Side-chain swaps in a nanobody modelled against a YlqD family protein

The target is a YlqD family protein from Bacillota, and the sequence used may represent one domain of it. The site considered here is mostly helical, with a short stretch of loop.

Target sequence: MTLHNCSEIEAELEELRREIEVVTELSKKTIYENARIPVSQYEWSERNNSYLERHHKAMARVAELEILKRERQNKSMMLETFIKGIGTRPLIMEEFEDKLWAVAVETVKVMQDGRLMFRFKDGTEIEGSL

Starting nanobody (VHH) sequence: DVQLQESGGGSVQAGGSLTLSCTASGLISDYNANGWYRQAPGKERELIATIIDEDLILYKDSVQGRFIITRDNTGDNTKSTVTLQMNRLKPEDTAVYYCNTYDFDTLRETWGQGTRVTVSS

Predicted structure:
Amino acid sequence: MTLHNCSEIEAELEELRREIEVVTELSKKTIYENARIPVSQYEWSERNNSYLERHHKAMARVAELEILKRERQNKSMMLETFIKGIGTRPLIMEEFEDKLWAVAVETVKVMQDGRLMFRFKDGTEIEGSL
Amino acid sequence: DVQLQESGGGSVQAGGSLTLSCTASGLISDYNANGWYRQAPGKERELIATIIDEDLILYKDSVQGRFIITRDNTGDNTKSTVTLQMNRLKPEDTAVYYCNTYDFDTLRETWGQGTRVTVSS
């Protein structure tokens, strides 16, 4: 069973890392320009505070996404264990429903190509194939 | 935290020379800018010389050719000394001189306490 769960998170993380890099380059450019054309202490502070705000915002979102990524990875691990349990012995319907409740899965959908979609009670969806 | 301490200030006659030194203590990023600023009485602080990253050096036009900034990084980032050699000093160079470090990984500035330079006519 292979579970796929983080591609959208990874895409946003890559974009945020690019934003951090851009802000760093802007701060370097501002120092280069200040050496040639004097800026006031106030103007310097306003520019640097703008860069600090963008940097902080991006770093905070990265931290948030790393937590979300870890949570999805944990759910995938629980599902792998659950799926292994199903495949090793017969279950009656009641026992199957109890096991779904134990991992906080709300529904399981079987796709036309044999893939499974697991919907958790918090709305997270994780797709897997046998 | 990084701490910066300047030294080498004092009084000198016009045409003379002084060497300012800035010693950093604490952990410093490999990606930084080290600069010298000055603030004359009644004026705003201004950047006069900077070393960016490993080897890009920039000077304000008013000090170009008279001032020389150098950096000696012994080992990795545990000790750093930045020097400003000031030659052919003019009364207009009278100011408090500050060293500065700007960390490009955190966007944090750190300032020294300043060292006074007085140039008599």

Residues are numbered sequentially along each chain, not by an antibody scheme. The site lies between target V23 and H55. All structures and effects are computed, not measured, and come from comparing how predicted interfaces score. Every swap is in the binder, and each variant is compared with the parent, the best design up to that point. The starting design has no reliably predicted pose.

(1) I52E+Y102F puts a charge into CDR2 and removes a hydroxyl from CDR3. Without a settled pose, neither original residue has assignable contacts. The predicted effect is negative, and the parent stays. The variant also lacks a settled pose, so contacts offer no explanation.

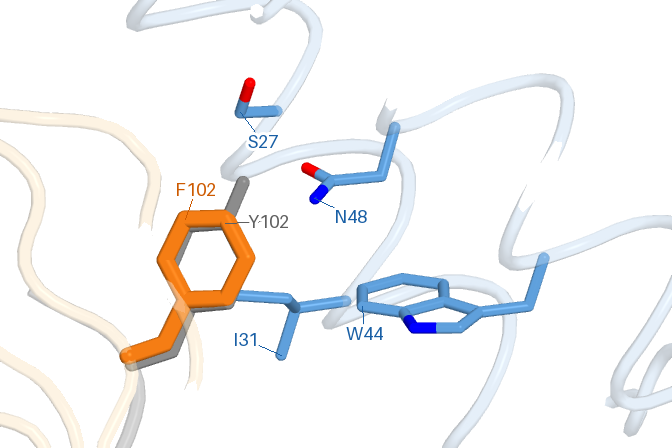
Y102F near target S27, I31, W44 and N48, with the old side chain gray, the new one orange and target residues blue, as in all close-ups. Dashes in these pictures mark polar contacts in a single prediction; the description keeps to bonds found in a majority of the models.

(2) N32S+D103N shortens a polar CDR1 side chain and neutralizes a CDR3 charge, again at positions with no assignable contacts. The variant is superior by the score, and both swaps are carried forward. The nanobody now takes a defined pose, although neither new residue touches the target consistently. One or both may act indirectly, through loop shape.

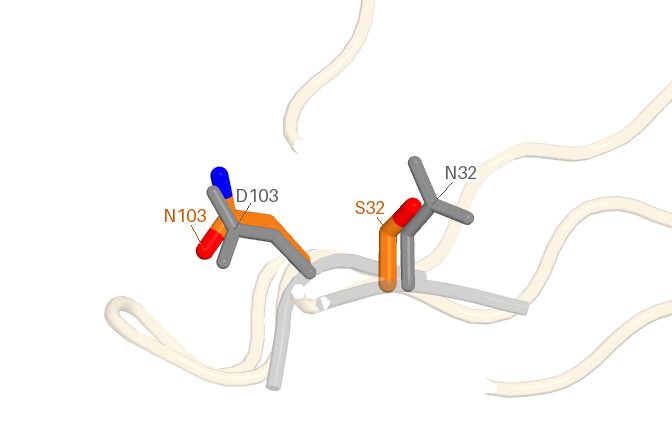
N32S+D103N, with no target residue close enough to draw.

(3) L58F+T106D alters CDR2 and CDR3. Binder L58 rests against target Y32 and A35, while T106 only grazes target L52. The predicted effect is strongly negative, and the pair is dropped. The model no longer places the binder reliably. A phenyl ring may be too bulky at 58, or a carboxylate unwelcome near a leucine, but the two cannot be separated.

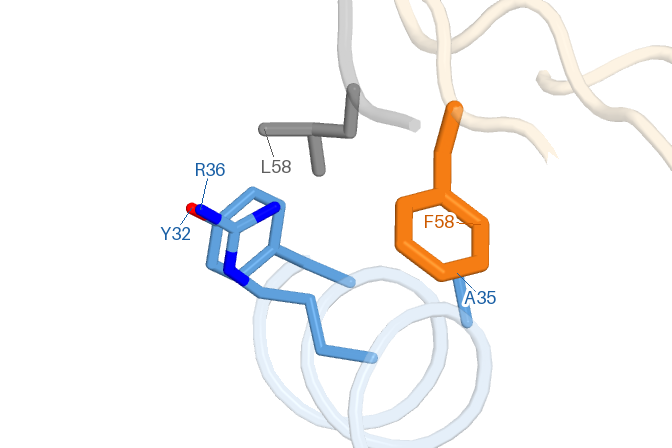
L58F with target Y32, A35 and R36.

(4) Y102F is now made alone. This CDR3 tyrosine lies against target S27, I31, W44 and N48 and forms a hydrogen bond with N48. By the score, the variant is far inferior and is not kept. Its pose is undefined. Since the swap removes only the hydroxyl, that group probably supplies the bond to N48 and helps hold the ring in place.

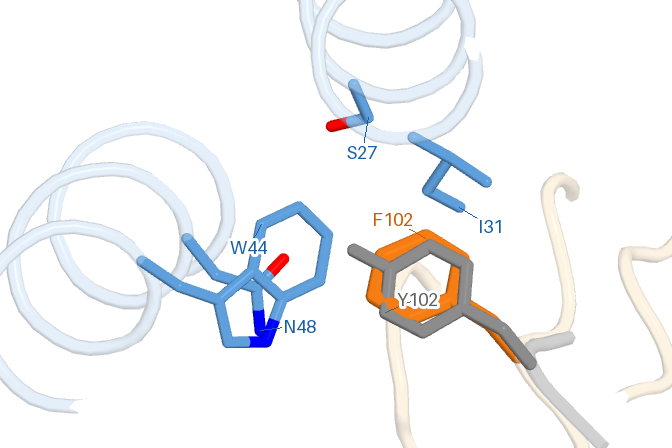
Y102F with target S27, I31, W44 and N48.

(5) D55R reverses the charge of a CDR2 residue that has no consistent contact with the target. The predicted effect is large and negative, leaving the parent unchanged. No dependable pose remains. Direct contacts do not explain this, though the aspartate may support the CDR2 turn or a favorable local charge.

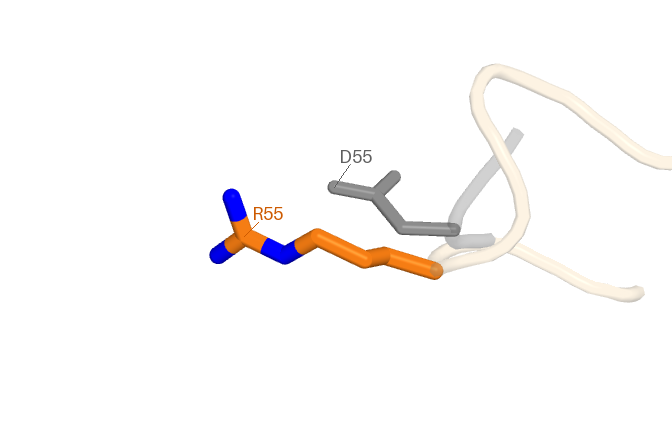
D55R laid onto the parent's pose, with no target residue close enough to draw.

(6) L56T replaces a CDR2 leucine, also without a lasting target contact, with a smaller and more polar residue. Here the predicted effect is positive, and the variant becomes the parent. T56 makes no lasting contact either, so the reason is unclear. Threonine may simply suit a partly exposed loop position better.

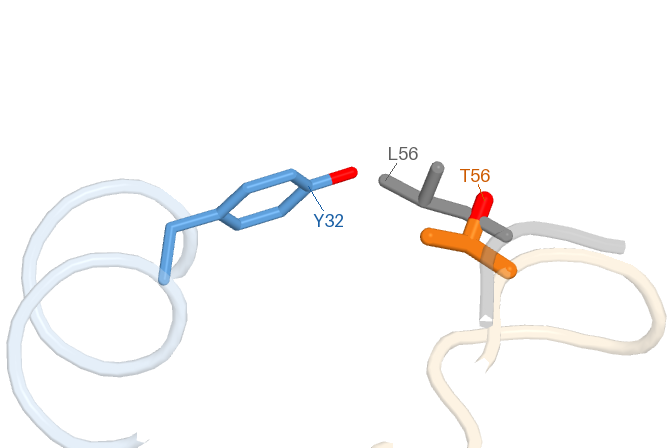
L56T with target Y32.

(7) D55R is made again, now beside T56, in a parent where binder D55 still has no regular partner on the target. The variant is inferior by the score and is discarded. R55 finds no partner, but contacts shift elsewhere. Binder Y37 and K60 lose their hydrogen bonds to target N34, binder E44 moves from target Q41 to S40, and binder E109 gains a hydrogen bond to target W44. The arginine may therefore disturb how the whole nanobody sits.

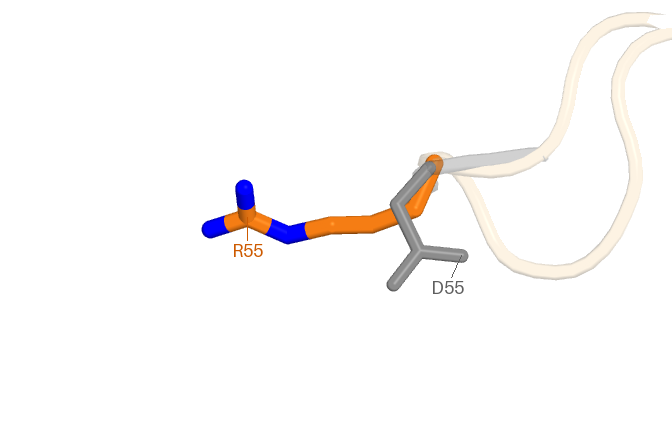
D55R, with no target residue near enough to show.

(8) Y59A+F104L removes aromatic rings from CDR2 and CDR3. Binder Y59 brushes target A35 and R36, and F104 packs against target K28 and I31. The predicted effect is negative, so both original residues stay. A59 brushes only A35, and L104 keeps K28 but loses I31. Reduced hydrophobic coverage is a plausible cause, although either swap could be responsible.

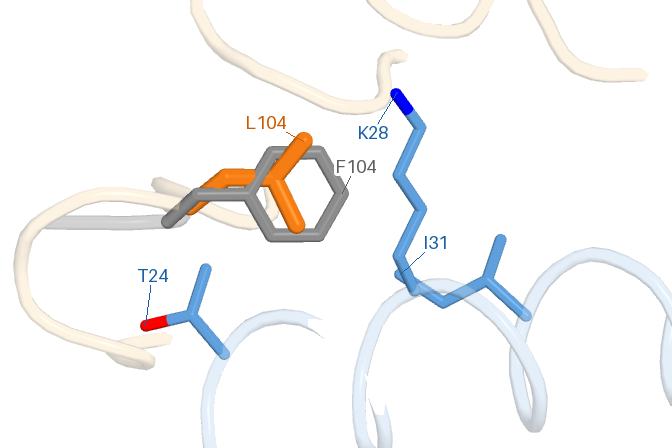
F104L with target T24, K28 and I31.

(9) L58V shortens the CDR2 side chain that meets target Y32 and A35. The score ranks this variant as superior, and V58 is carried forward. Valine keeps both contacts and adds target R36, while binder F104 gains target T24. Binder Y37 loses its hydrogen bond to target N34, and binder L107 leaves target S27. A smaller nonpolar group seems to let CDR2 settle more closely against the end of the helix.

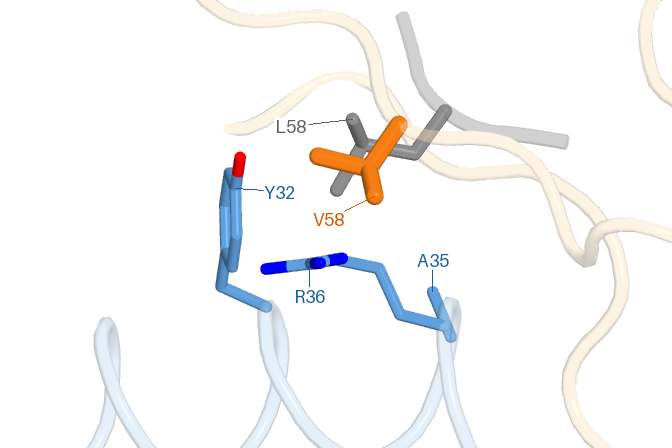
L58V with target Y32, A35 and R36.

(10) D105I places a branched hydrophobic side chain in CDR3, where the aspartate's backbone forms a hydrogen bond with target H55. The predicted effect is strongly negative, and the parent is retained. The variant has no well-defined pose. A backbone bond does not require a particular side chain, so the aspartate may instead support the loop shape that presents it.

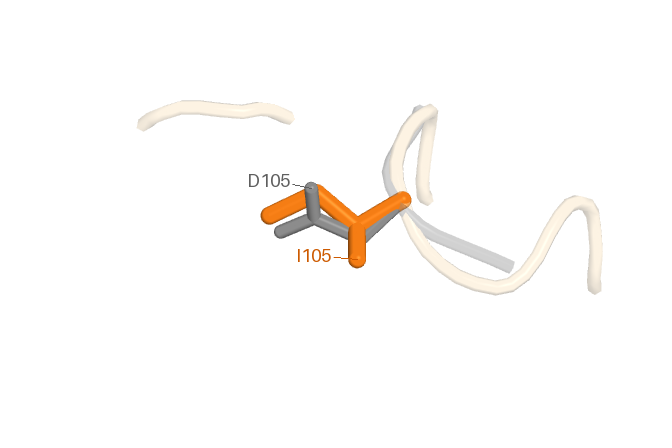
D105I laid onto the parent's pose, with no target residue close enough to draw.

(11) I52F+F104V enlarges a CDR2 side chain and shrinks one in CDR3. Binder I52 contacts target K28, I31 and Y32, while F104 covers target T24, S27, K28 and I31. This variant is far inferior by the score and is set aside. Its placement becomes uncertain. Both residues share a patch of helix, so crowding at 52, a gap at 104, or both could spoil the fit.

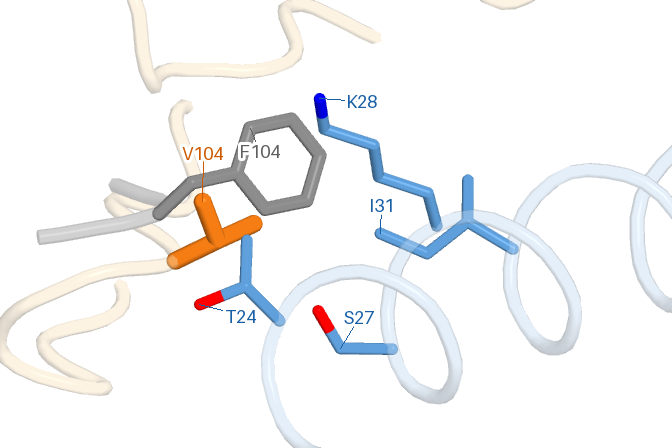
F104V laid onto the parent's pose, with target T24, S27, K28 and I31.

(12) V58D puts a carboxylate where the binder's valine packs against target Y32, A35 and R36. A large negative predicted effect follows, and valine stays. The model finds no convincing pose. Although R36 might seem a salt-bridge partner, the cost of burying a charge beside Y32 and A35 probably outweighs any attraction.

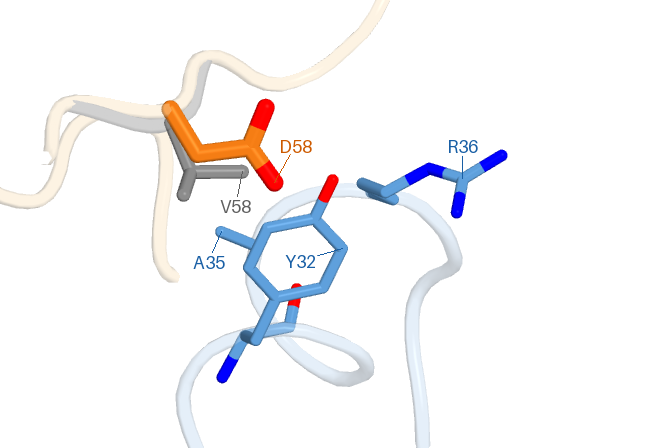
V58D laid onto the parent's pose, with target Y32, A35 and R36.

(13) F104L+L107R changes both ends of a short CDR3 segment. F104 lies on target T24, S27, K28 and I31, and L107 on target Y51, L52 and H55. By the score, the variant is markedly inferior, and neither swap is kept. No reliable pose emerges. Leucine may cover too little at 104, and arginine brings charge to a largely nonpolar patch, but their shares are unknown.

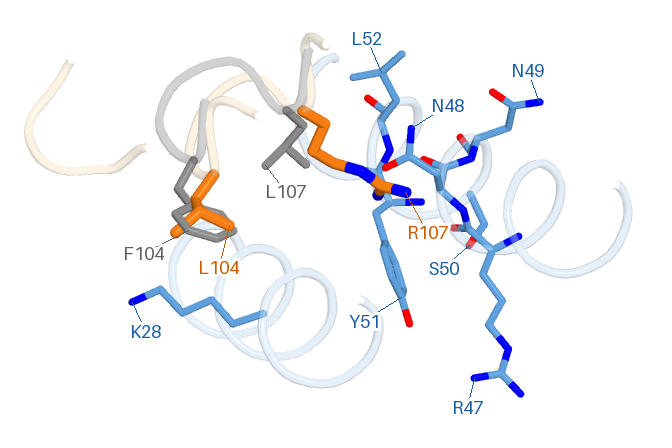
L107R+F104L laid onto the parent's pose, with target K28 and the stretch from R47 to L52.

(14) L107T alone substitutes a small polar residue for the leucine resting on target Y51, L52 and H55. The predicted effect is strongly negative, so the parent stands. The nanobody adopts a different pose, with T107 against target K121 and D122, near the C-terminus. This suggests that the leucine's hydrophobic packing helps hold the binder at the original site.

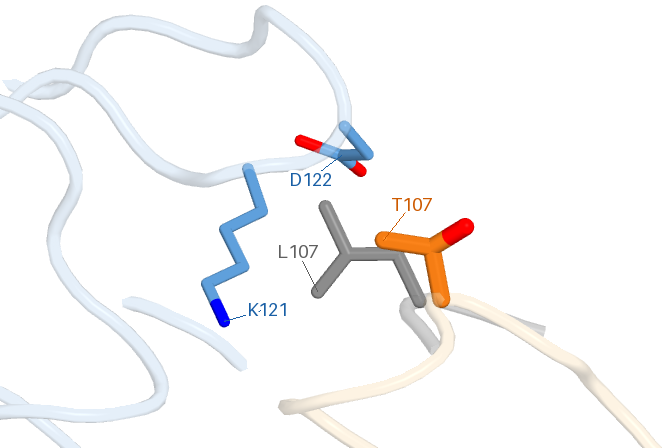
L107T with target K121 and D122, the parent binder laid onto the variant's pose.

(15) D105L returns to the CDR3 residue whose backbone bonds to target H55. The variant proves inferior by the score and is not adopted. L105 preserves the hydrogen bond, so that contact does not account for the decline. Both hydrophobic replacements are disfavored, which suggests a role for the polar side chain. Isoleucine may cost more because its branching constrains the backbone.

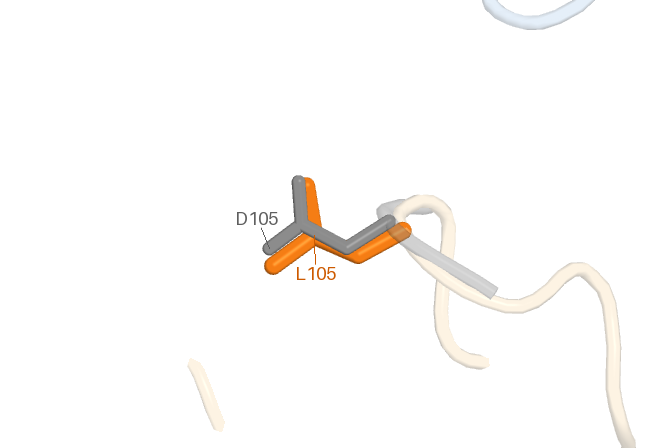
D105L, with no target residue close enough to draw.

(16) D30S+V58A neutralizes a CDR1 residue with no persistent target contact and trims the valine touching target Y32, A35 and R36. The predicted effect is positive, and both swaps enter the parent. S30 has no persistent contact, and A58 keeps Y32 and R36. Binder T50 and K60 now pack against target A35, and binder Y37 regains its hydrogen bond to target N34. Alanine may make room for these neighbors, though D30S could also contribute.

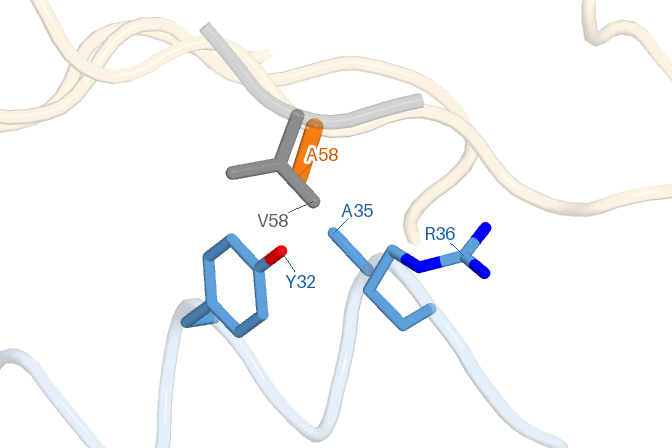
V58A with target Y32, A35 and R36.

(17) A58G+L107F removes the methyl group facing target Y32 and R36 and enlarges the side chain on target Y51, L52 and H55. The variant is far inferior by the score, and the parent is kept. The pose is no longer defined. Glycine may give up packing and loosen CDR2, or phenylalanine may overfill the space at 107; neither is tested alone.

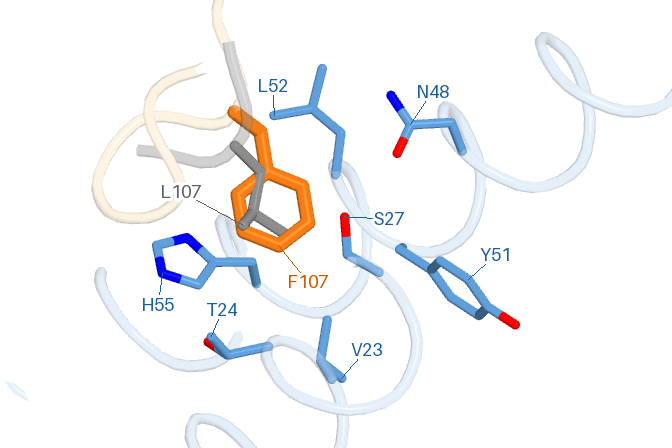
L107F with target V23, T24, S27, N48, Y51, L52 and H55.

The best design overall is variant 16, which differs from the start by D30S+N32S+L56T+L58A+D103N. It is far superior to the start by the score, and its interface is predicted with moderate confidence.

Final sequence: DVQLQESGGGSVQAGGSLTLSCTASGLISSYSANGWYRQAPGKERELIATIIDEDTIAYKDSVQGRFIITRDNTGDNTKSTVTLQMNRLKPEDTAVYYCNTYNFDTLRETWGQGTRVTVSS

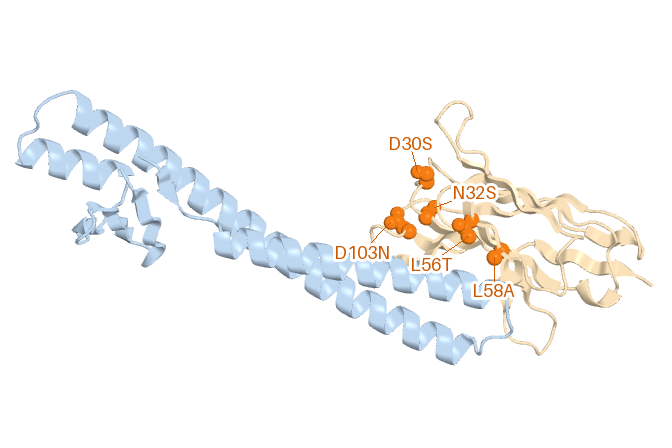
The final complex, with the target pale blue, the binder pale orange and side chains that differ from the start as orange spheres.

The predictions favor a binder that covers the helical surface around target I31 with nonpolar side chains. In the final model, binder A33, I52, Y102 and F104 all meet that residue, and binder Y31 joins F104 on target T24 and K28. Single swaps support tyrosine at 102, with its hydrogen bond to target N48, and leucine at 107, on target Y51, L52 and H55. Keeping I52 and F104 also appears preferable, although they are changed only in paired swaps.

At binder position 58, facing target Y32 and R36, the predictions favor a small nonpolar side chain, valine or alanine. Threonine suits position 56, which touches target Y32 in the final model. Polar contacts surround this packing: binder D53 and D61 form salt bridges with target K28 and R36, respectively, while binder Y37, E44, Y59 and K60 form hydrogen bonds along the target stretch from N34 to Q41. Of these binder residues, only Y59 is varied.

The swaps to avoid, by these predictions, are a carboxylate at 58, loss of the hydroxyl at 102, threonine at 107, arginine at 55, and isoleucine or leucine at 105. Paired variants further caution against phenylalanine or glycine at 58, smaller side chains at 104, and arginine or phenylalanine at 107.